# Shaping a nanobody against an MmcQ/YjbR family protein

The binder covers a surface of strands and loops on an MmcQ/YjbR family DNA-binding protein from Actinomycetota. This surface offers tryptophan-bearing loops, an aliphatic patch and a cluster of arginines. Every verdict on binding comes from a predicted interface, so structures and outcomes alike are computed rather than measured.

Target: MVQHDDDVPDELVEPLREICMGLPGVYEEQAWIGTRWRVRGRTFAHVLCIEPDHDIVYTRVAGGGRTEPLPLLTFRAPPDDLAALVSAGPPYFKGSWGRDVVVLVLPDDDVDWTEIAELVTESYCVLAPKKLVAQVRRPS

Starting nanobody: EVQLVESGGGLVQPGRSLTLSCAASGFTSPPYNAGWYRQAPGKQRELVAAIFDLLTKYADSVKGRFTISRDNAKNSIYLQMNSLRPEDTALYYCAALSGDDYFDYWGQGTQVTVSS

Here is the predicted structure of the unmutated complex.
């Protein structure tokens, strides 16, 4: 029996899948942890669920001290967007493993899917070839 | 060139402990996002434990028995396996994500066999 790493709630994964799979040339993969969406071998969105750790600032602040696993969405942002998101603070954090990586702690409810679609689409546009980017209908 | 090399596997009796090591080379920074998977013969590969940034995740079947850790100075990831059971028998793989290119890297695996 295979144990898959897909413990992210369907009510979070399904809207993300719809957003991501609507972009040109995107495919979905199970990552080493969580689900990711890629274009030409580059990951522009990744959703995963992690155990909270009270010693880690972003899980403590954005998780409200909860002991339940927290869903995270990671994506890339251009320099101006990165600065704005990090300055806005929780639930947005700078990912420590890349220069343009943002970590968003997703809530269980009241997710602003319009904002998520904008963020994910911009992440895609950072990474995708120009010909594919030209096909994207940008949110205004 | 990025490489992950696992070691520390072997044959052990039920209830004993093993420590697996994964030496990472060729990464430009320590592997902040890494994990261990296992695959028993005829079965699909499954997640055992992962580090994401400074946080950890464990499969339910190993919680309380296994501990993942990272030594950034040695560019190494470890899996401490306590209270081993026959169902832990598998080929154990290290995996890591490079933050700069978002590519998954995998080792070749180290065999753990738990039998009396």

Numbering is sequential along each chain, without an antibody scheme. Each variant is made from the best design so far, the baseline. Changed residues belong to the binder, and their partners to the target.

## L55I and L97E

Leu55 in CDR2 rests against target Ile50, Ile56, Tyr58 and Thr59, while Leu97 in CDR3 touches target Trp32. Following L55I and L97E, the predicted complex is far more stable, and this variant becomes the baseline.

The binder shifts, with Ile55 meeting target Ile50 and His54. Glu97 still touches Trp32 and adds a salt bridge to target Arg36 and a hydrogen bond to Thr43. Leucine's side chain can make neither bond, so these plausibly contribute, although the two changes are not separated.

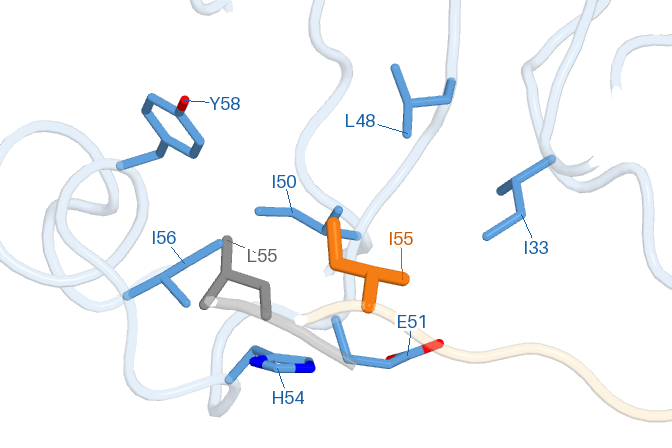
L55I, with the old side chain gray, the new one orange, and target residues including Ile50, His54 and Ile56 blue. Dashes in these pictures mark polar contacts in a single prediction; the description keeps to bonds found in a majority of the models.

## N33Y and D104T

Asn33 in CDR1 touches target Trp32. So does Asp104 in CDR3, which also pairs with target Arg36 and Arg38, close to the like-charged Glu29. Relative to the baseline, N33Y with D104T is predicted to bind far worse, and neither is kept.

Tyr33 stays against Trp32, but Thr104 finds no lasting partner. Losing the salt bridges probably outweighs any relief from repulsion.

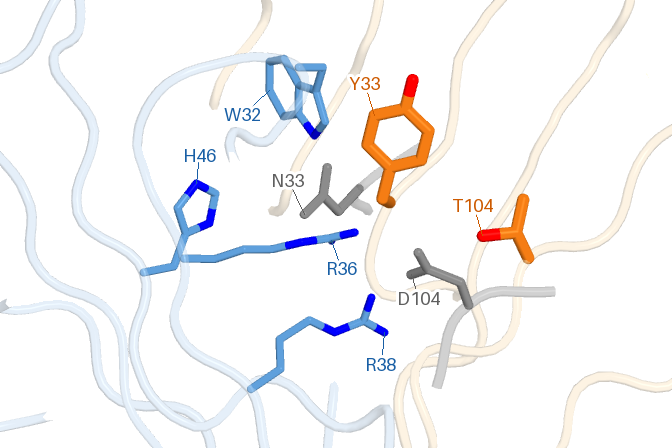
N33Y and D104T beside target Trp32, Arg36, Arg38 and His46.

## L54G and D104L

Leu54 in CDR2 leans on target Ile56, and Asp104 bridges Arg36 and Arg38. With L54G and D104L, predicted affinity sinks far below the baseline, which stays in place.

Gly54 holds no steady contact, and Leu104 touches target Trp32 but cannot balance the arginines' charge. Either the lost packing or the lost charge could be responsible.

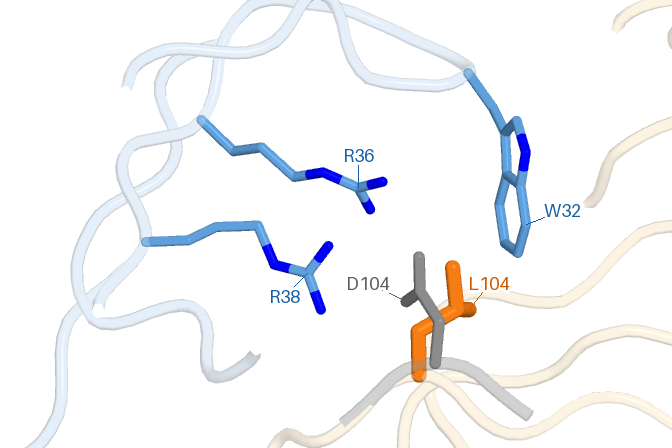
D104L beside target Trp32, Arg36 and Arg38.

## F52Y and D104Y

Phe52 in CDR2 nestles among target His46, Leu48 and Trp97, while Asp104 holds its arginines. The model suggests that F52Y and D104Y leave affinity much lower than before, so both are dropped.

In a shifted pose, Tyr52 hydrogen-bonds to His46 but leaves Leu48, and Tyr104 lies against target Trp32. The added hydrogen bond apparently cannot repay the lost salt bridges and packing.

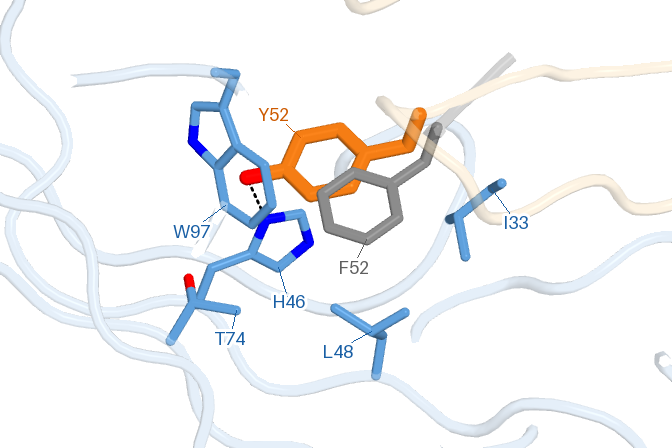
F52Y among target His46, Leu48 and Trp97.

## I55L and D104L

Ile55 contacts target Ile50 and His54. I55L restores the starting leucine, while D104L removes the partner of target Arg36 and Arg38. In the prediction, this variant engages the target far less strongly than the baseline does, and it is set aside.

Leu55 retains only Ile50, and Leu104 only target Trp32. Losing Asp104 is a recurring suspect, though always accompanied by another change.

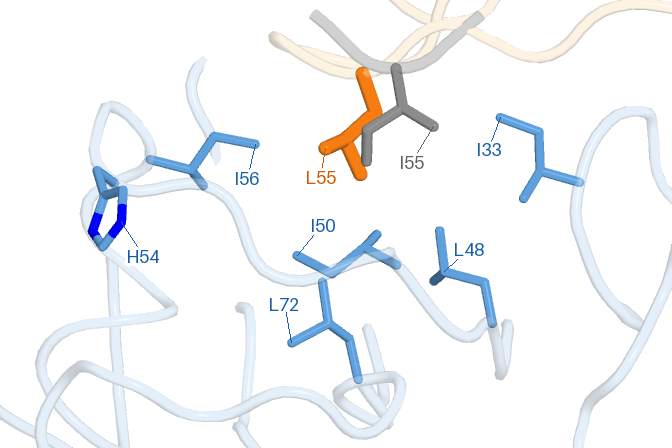
I55L near target Ile50, His54 and Ile56.

## A34M and Y102E

Ala34 in CDR1 grazes target Trp32. Tyr102 in CDR3 lies against target Arg76, Val101 and Leu127, hydrogen-bonds to target Asp100, and pairs backbones with Thr43. Following A34M and Y102E, the modelled complex is far less stable, and the baseline stands.

Met34 remains peripheral, while Glu102 merely brushes target Arg38, Gly41 and Arg42. A negative charge near arginines seems a poor substitute for a well-seated aromatic ring.

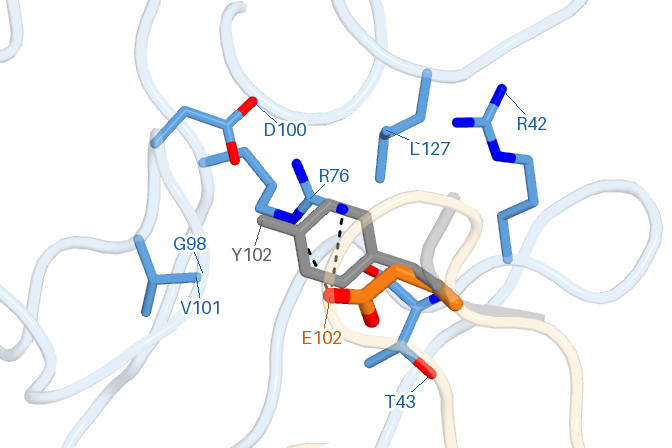
Y102E near target Thr43, Arg76, Val101 and Leu127.

## E97M and G99M

Glu97 bonds to target Arg36 and Thr43, while Gly99 in CDR3 skims the target loop from Trp97 to Arg99. Relative to the baseline, E97M with G99M is expected to bind far worse, and the pair is discarded.

Met97 touches target Trp32, and Met99 reaches target Trp97. These greasy contacts probably cannot replace the glutamate's bonds, and binder Tyr102 also loses its backbone pairing with Thr43.

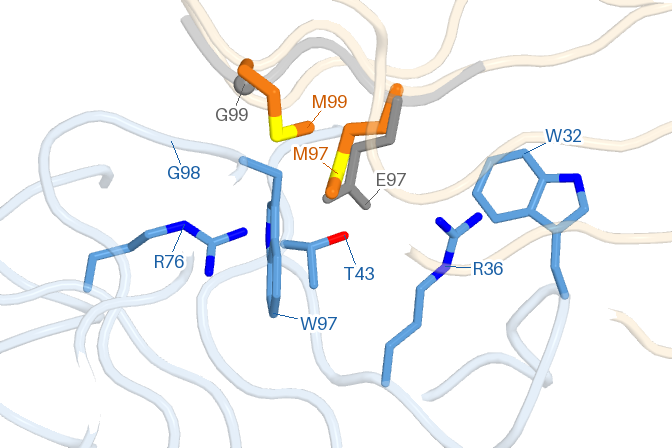
E97M and G99M near target Trp32, Arg36, Thr43 and Trp97.

## K57F and A95V

Lys57 in CDR2 rests on target Ile33, and Ala95 in CDR3 scarcely reaches Trp32. With K57F and A95V, predicted affinity stays about level with the baseline, which is retained.

Phe57 contacts target Asp6 and Ile33, Val95 meets Trp32, and binder Thr56 bonds to the target's amino-terminal backbone. However, framework Tyr37 of the binder lets go of Trp32, so gains and losses may cancel.

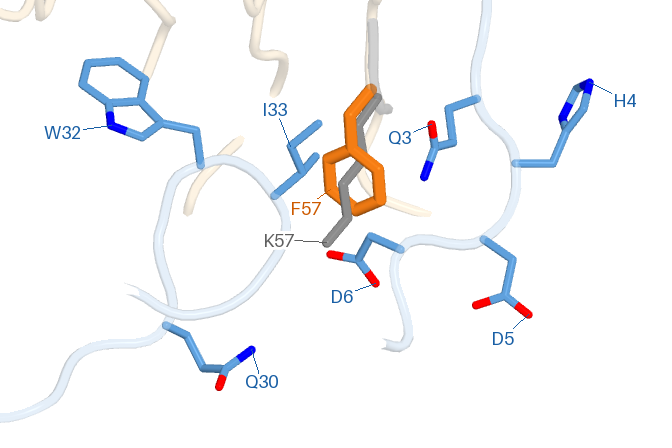
K57F near target Asp6, Trp32 and Ile33.

## F103K and D104T

Phe103 in CDR3 covers target Gly41 and Arg42, next to the salt bridges of Asp104. With F103K and D104T, the modelled binder engages the target less strongly than the baseline does, and neither change carries forward.

The pose moves, leaving Lys103 without a stable partner and Thr104 against target Trp32. Adding a positive charge while removing a negative one likely suits this basic surface poorly.

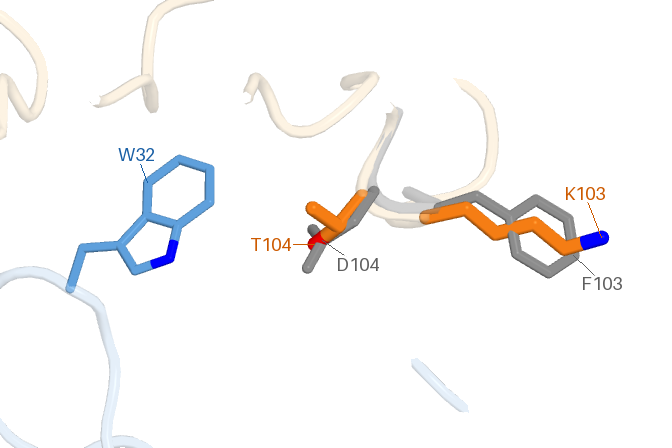
F103K and D104T with target Trp32, the old binder overlaid on the new pose.

## S29Q and E97I

Ser29 in CDR1 touches target Trp97 and hydrogen-bonds to its backbone, while Glu97 engages target Trp32, Arg36 and Thr43. The model suggests that S29Q and E97I leave affinity far lower, so the baseline is unchanged.

Gln29 only grazes the Trp97 loop, and Ile97 keeps just Trp32. Both positions surrender polar bonds, and either loss may matter.

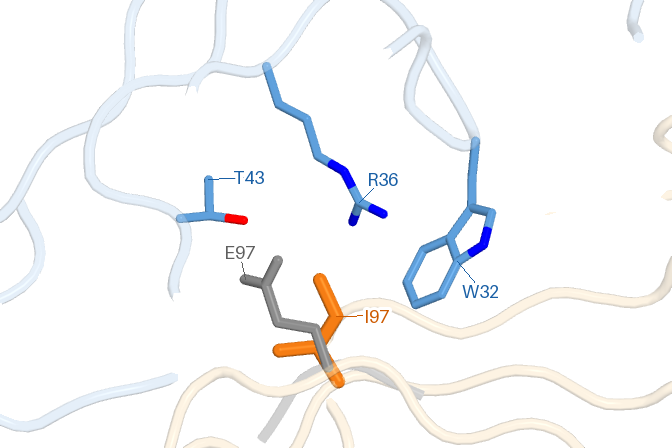
E97I beside target Trp32, Arg36 and Thr43.

## F52L and L54E

Phe52 sits against target His46, Leu48 and Trp97, and Leu54 against Ile56. Following F52L and L54E, the predicted complex is more stable, and both changes enter the baseline.

Leu52 keeps Leu48 and Trp97. Glu54 still touches Ile56 and hydrogen-bonds through its backbone to target His54. Binder Asp53 now engages target Ser96 and Trp97, and binder Gly99 pairs backbones with target Arg99. Since Glu54 forms no salt bridge, the benefit may come from better loop seating.

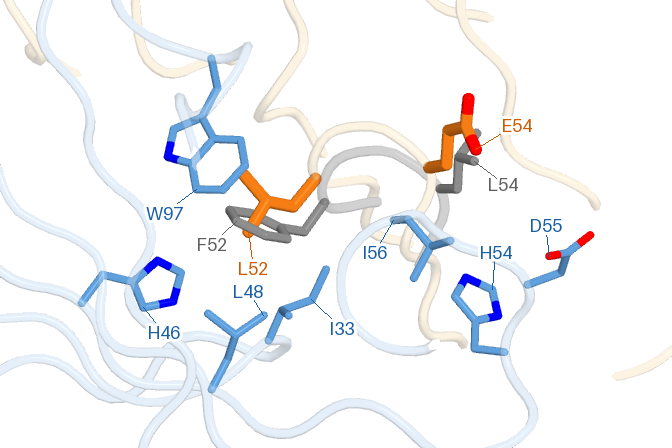
F52L and L54E among target Leu48, His54, Ile56 and Trp97.

## F103I and D104T

In the new baseline, Phe103 still covers target Gly41 and Arg42, and Asp104 still pairs with Arg36 and Arg38. F103I with D104T is predicted to bind far worse and is not adopted.

The binder shifts, Ile103 has no lasting contact, and Thr104 touches only target Trp32. As with F103K and D104T, the missing ring and salt bridges are likely causes. The contacts do not clearly explain the larger drop here.

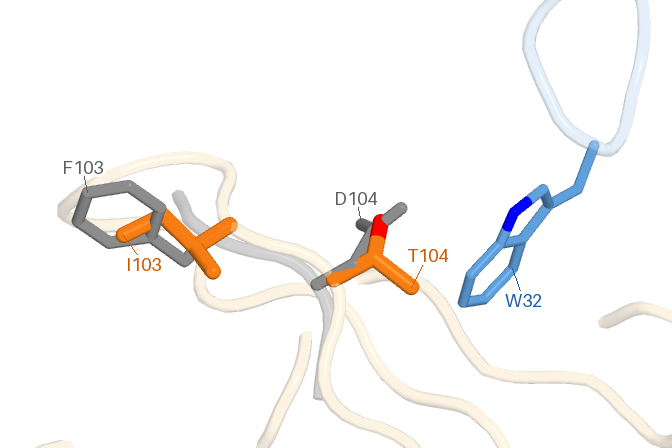
F103I and D104T with target Trp32, the old binder overlaid on the new pose.

## L52M and D53G

Leu52 contacts target Leu48 and Trp97, while its CDR2 neighbor Asp53 hydrogen-bonds to target Ser96 and touches Trp97. With L52M and D53G, computed affinity falls below the baseline, and both are left behind.

Met52 keeps leucine's partners and adds target His46, whereas Gly53 hardly reaches the target. This points tentatively to the missing aspartate, or to glycine loosening the loop.

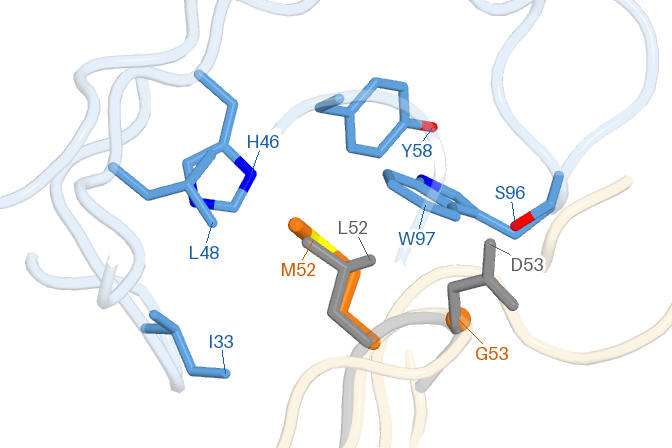
L52M and D53G near target His46, Leu48, Ser96 and Trp97.

## Y32K and I55T

Tyr32 in CDR1 lies against target Ser96 and Trp97, and Ile55 against Ile50 and Ile56. The model suggests that Y32K and I55T leave affinity far lower than before, and the baseline holds.

Lys32 keeps Trp97 and hydrogen-bonds to target His46 and Thr74, while Thr55 touches Ile33 and Ile50. Meanwhile, binder Gly99 and Asp100 lose their bonds to target Arg99. Those losses, or the cost of burying more polar groups, may outweigh the new bonds.

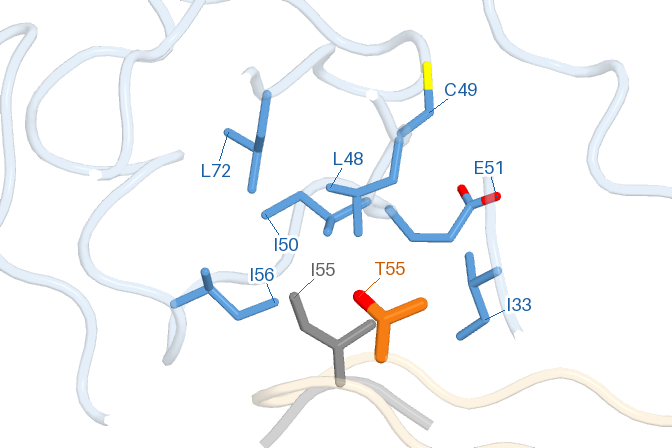
I55T among target Ile33, Ile50 and Ile56.

## G99A and Y102D

Gly99 pairs backbones with target Arg99. Tyr102 is surrounded by target Arg42, Arg76, Gly98, Val101 and Leu127, and bonds through its backbone to Arg38 and Thr43. With G99A and Y102D, the binder is predicted to engage the target far less strongly than the baseline does, so neither is kept.

Both new residues make only glancing contact. Asp102 echoes the earlier glutamate, suggesting that this site prefers the ring to an acid, though alanine may also disturb the loop.

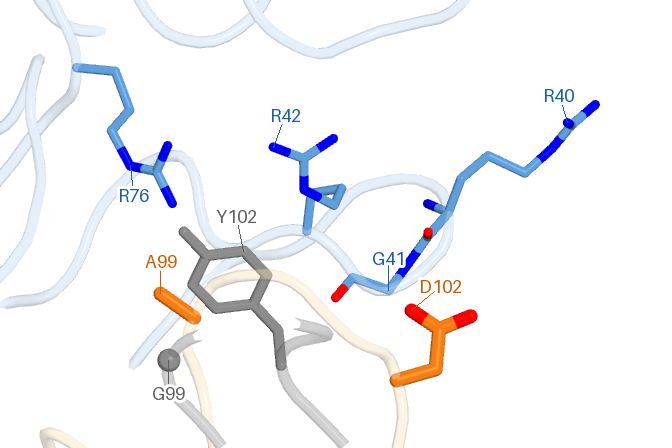
G99A and Y102D near target Arg40, Gly41, Arg42 and Arg76, the old binder overlaid on the new pose.

## What this target wants from a binder

The best design carries F52L, L54E, L55I and L97E. Its interface is confidently modelled, and it is predicted to bind far better than the starting nanobody.

Final sequence: EVQLVESGGGLVQPGRSLTLSCAASGFTSPPYNAGWYRQAPGKQRELVAAILDEITKYADSVKGRFTISRDNAKNSIYLQMNSLRPEDTALYYCAAESGDDYFDYWGQGTQVTVSS

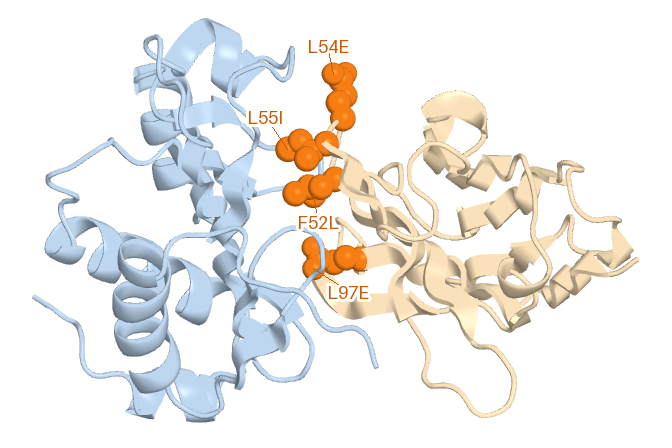
The final complex, with the target pale blue, the binder pale orange, and the changed side chains as orange spheres.

The predictions favor a CDR3 with acids placed where they can pair: Glu97 with target Arg36, Asp104 with Arg36 and Arg38, and binder Asp100 with target Arg99. They also favor aromatic Tyr102 and Phe103 near target Arg42, and a small Gly99 whose backbone meets the target's.

In CDR2, they favor aliphatic Leu52 and Ile55 against target Leu48, Ile50 and Ile56, with Asp53 bonding to Ser96 and glutamate accommodated at position 54. Binder Tyr32 and Asn33 cover target Trp97, while binder Leu47 and Ala50 cover target Trp32.

Because every change comes paired with another, these individual preferences remain inferences. The predictions argue against neutral residues at binder positions 97 and 104, acids in place of Tyr102, and glycine at 53 or 54. Negative charge appears useful against the arginine cluster where it forms salt bridges while leaving the aromatic packing intact.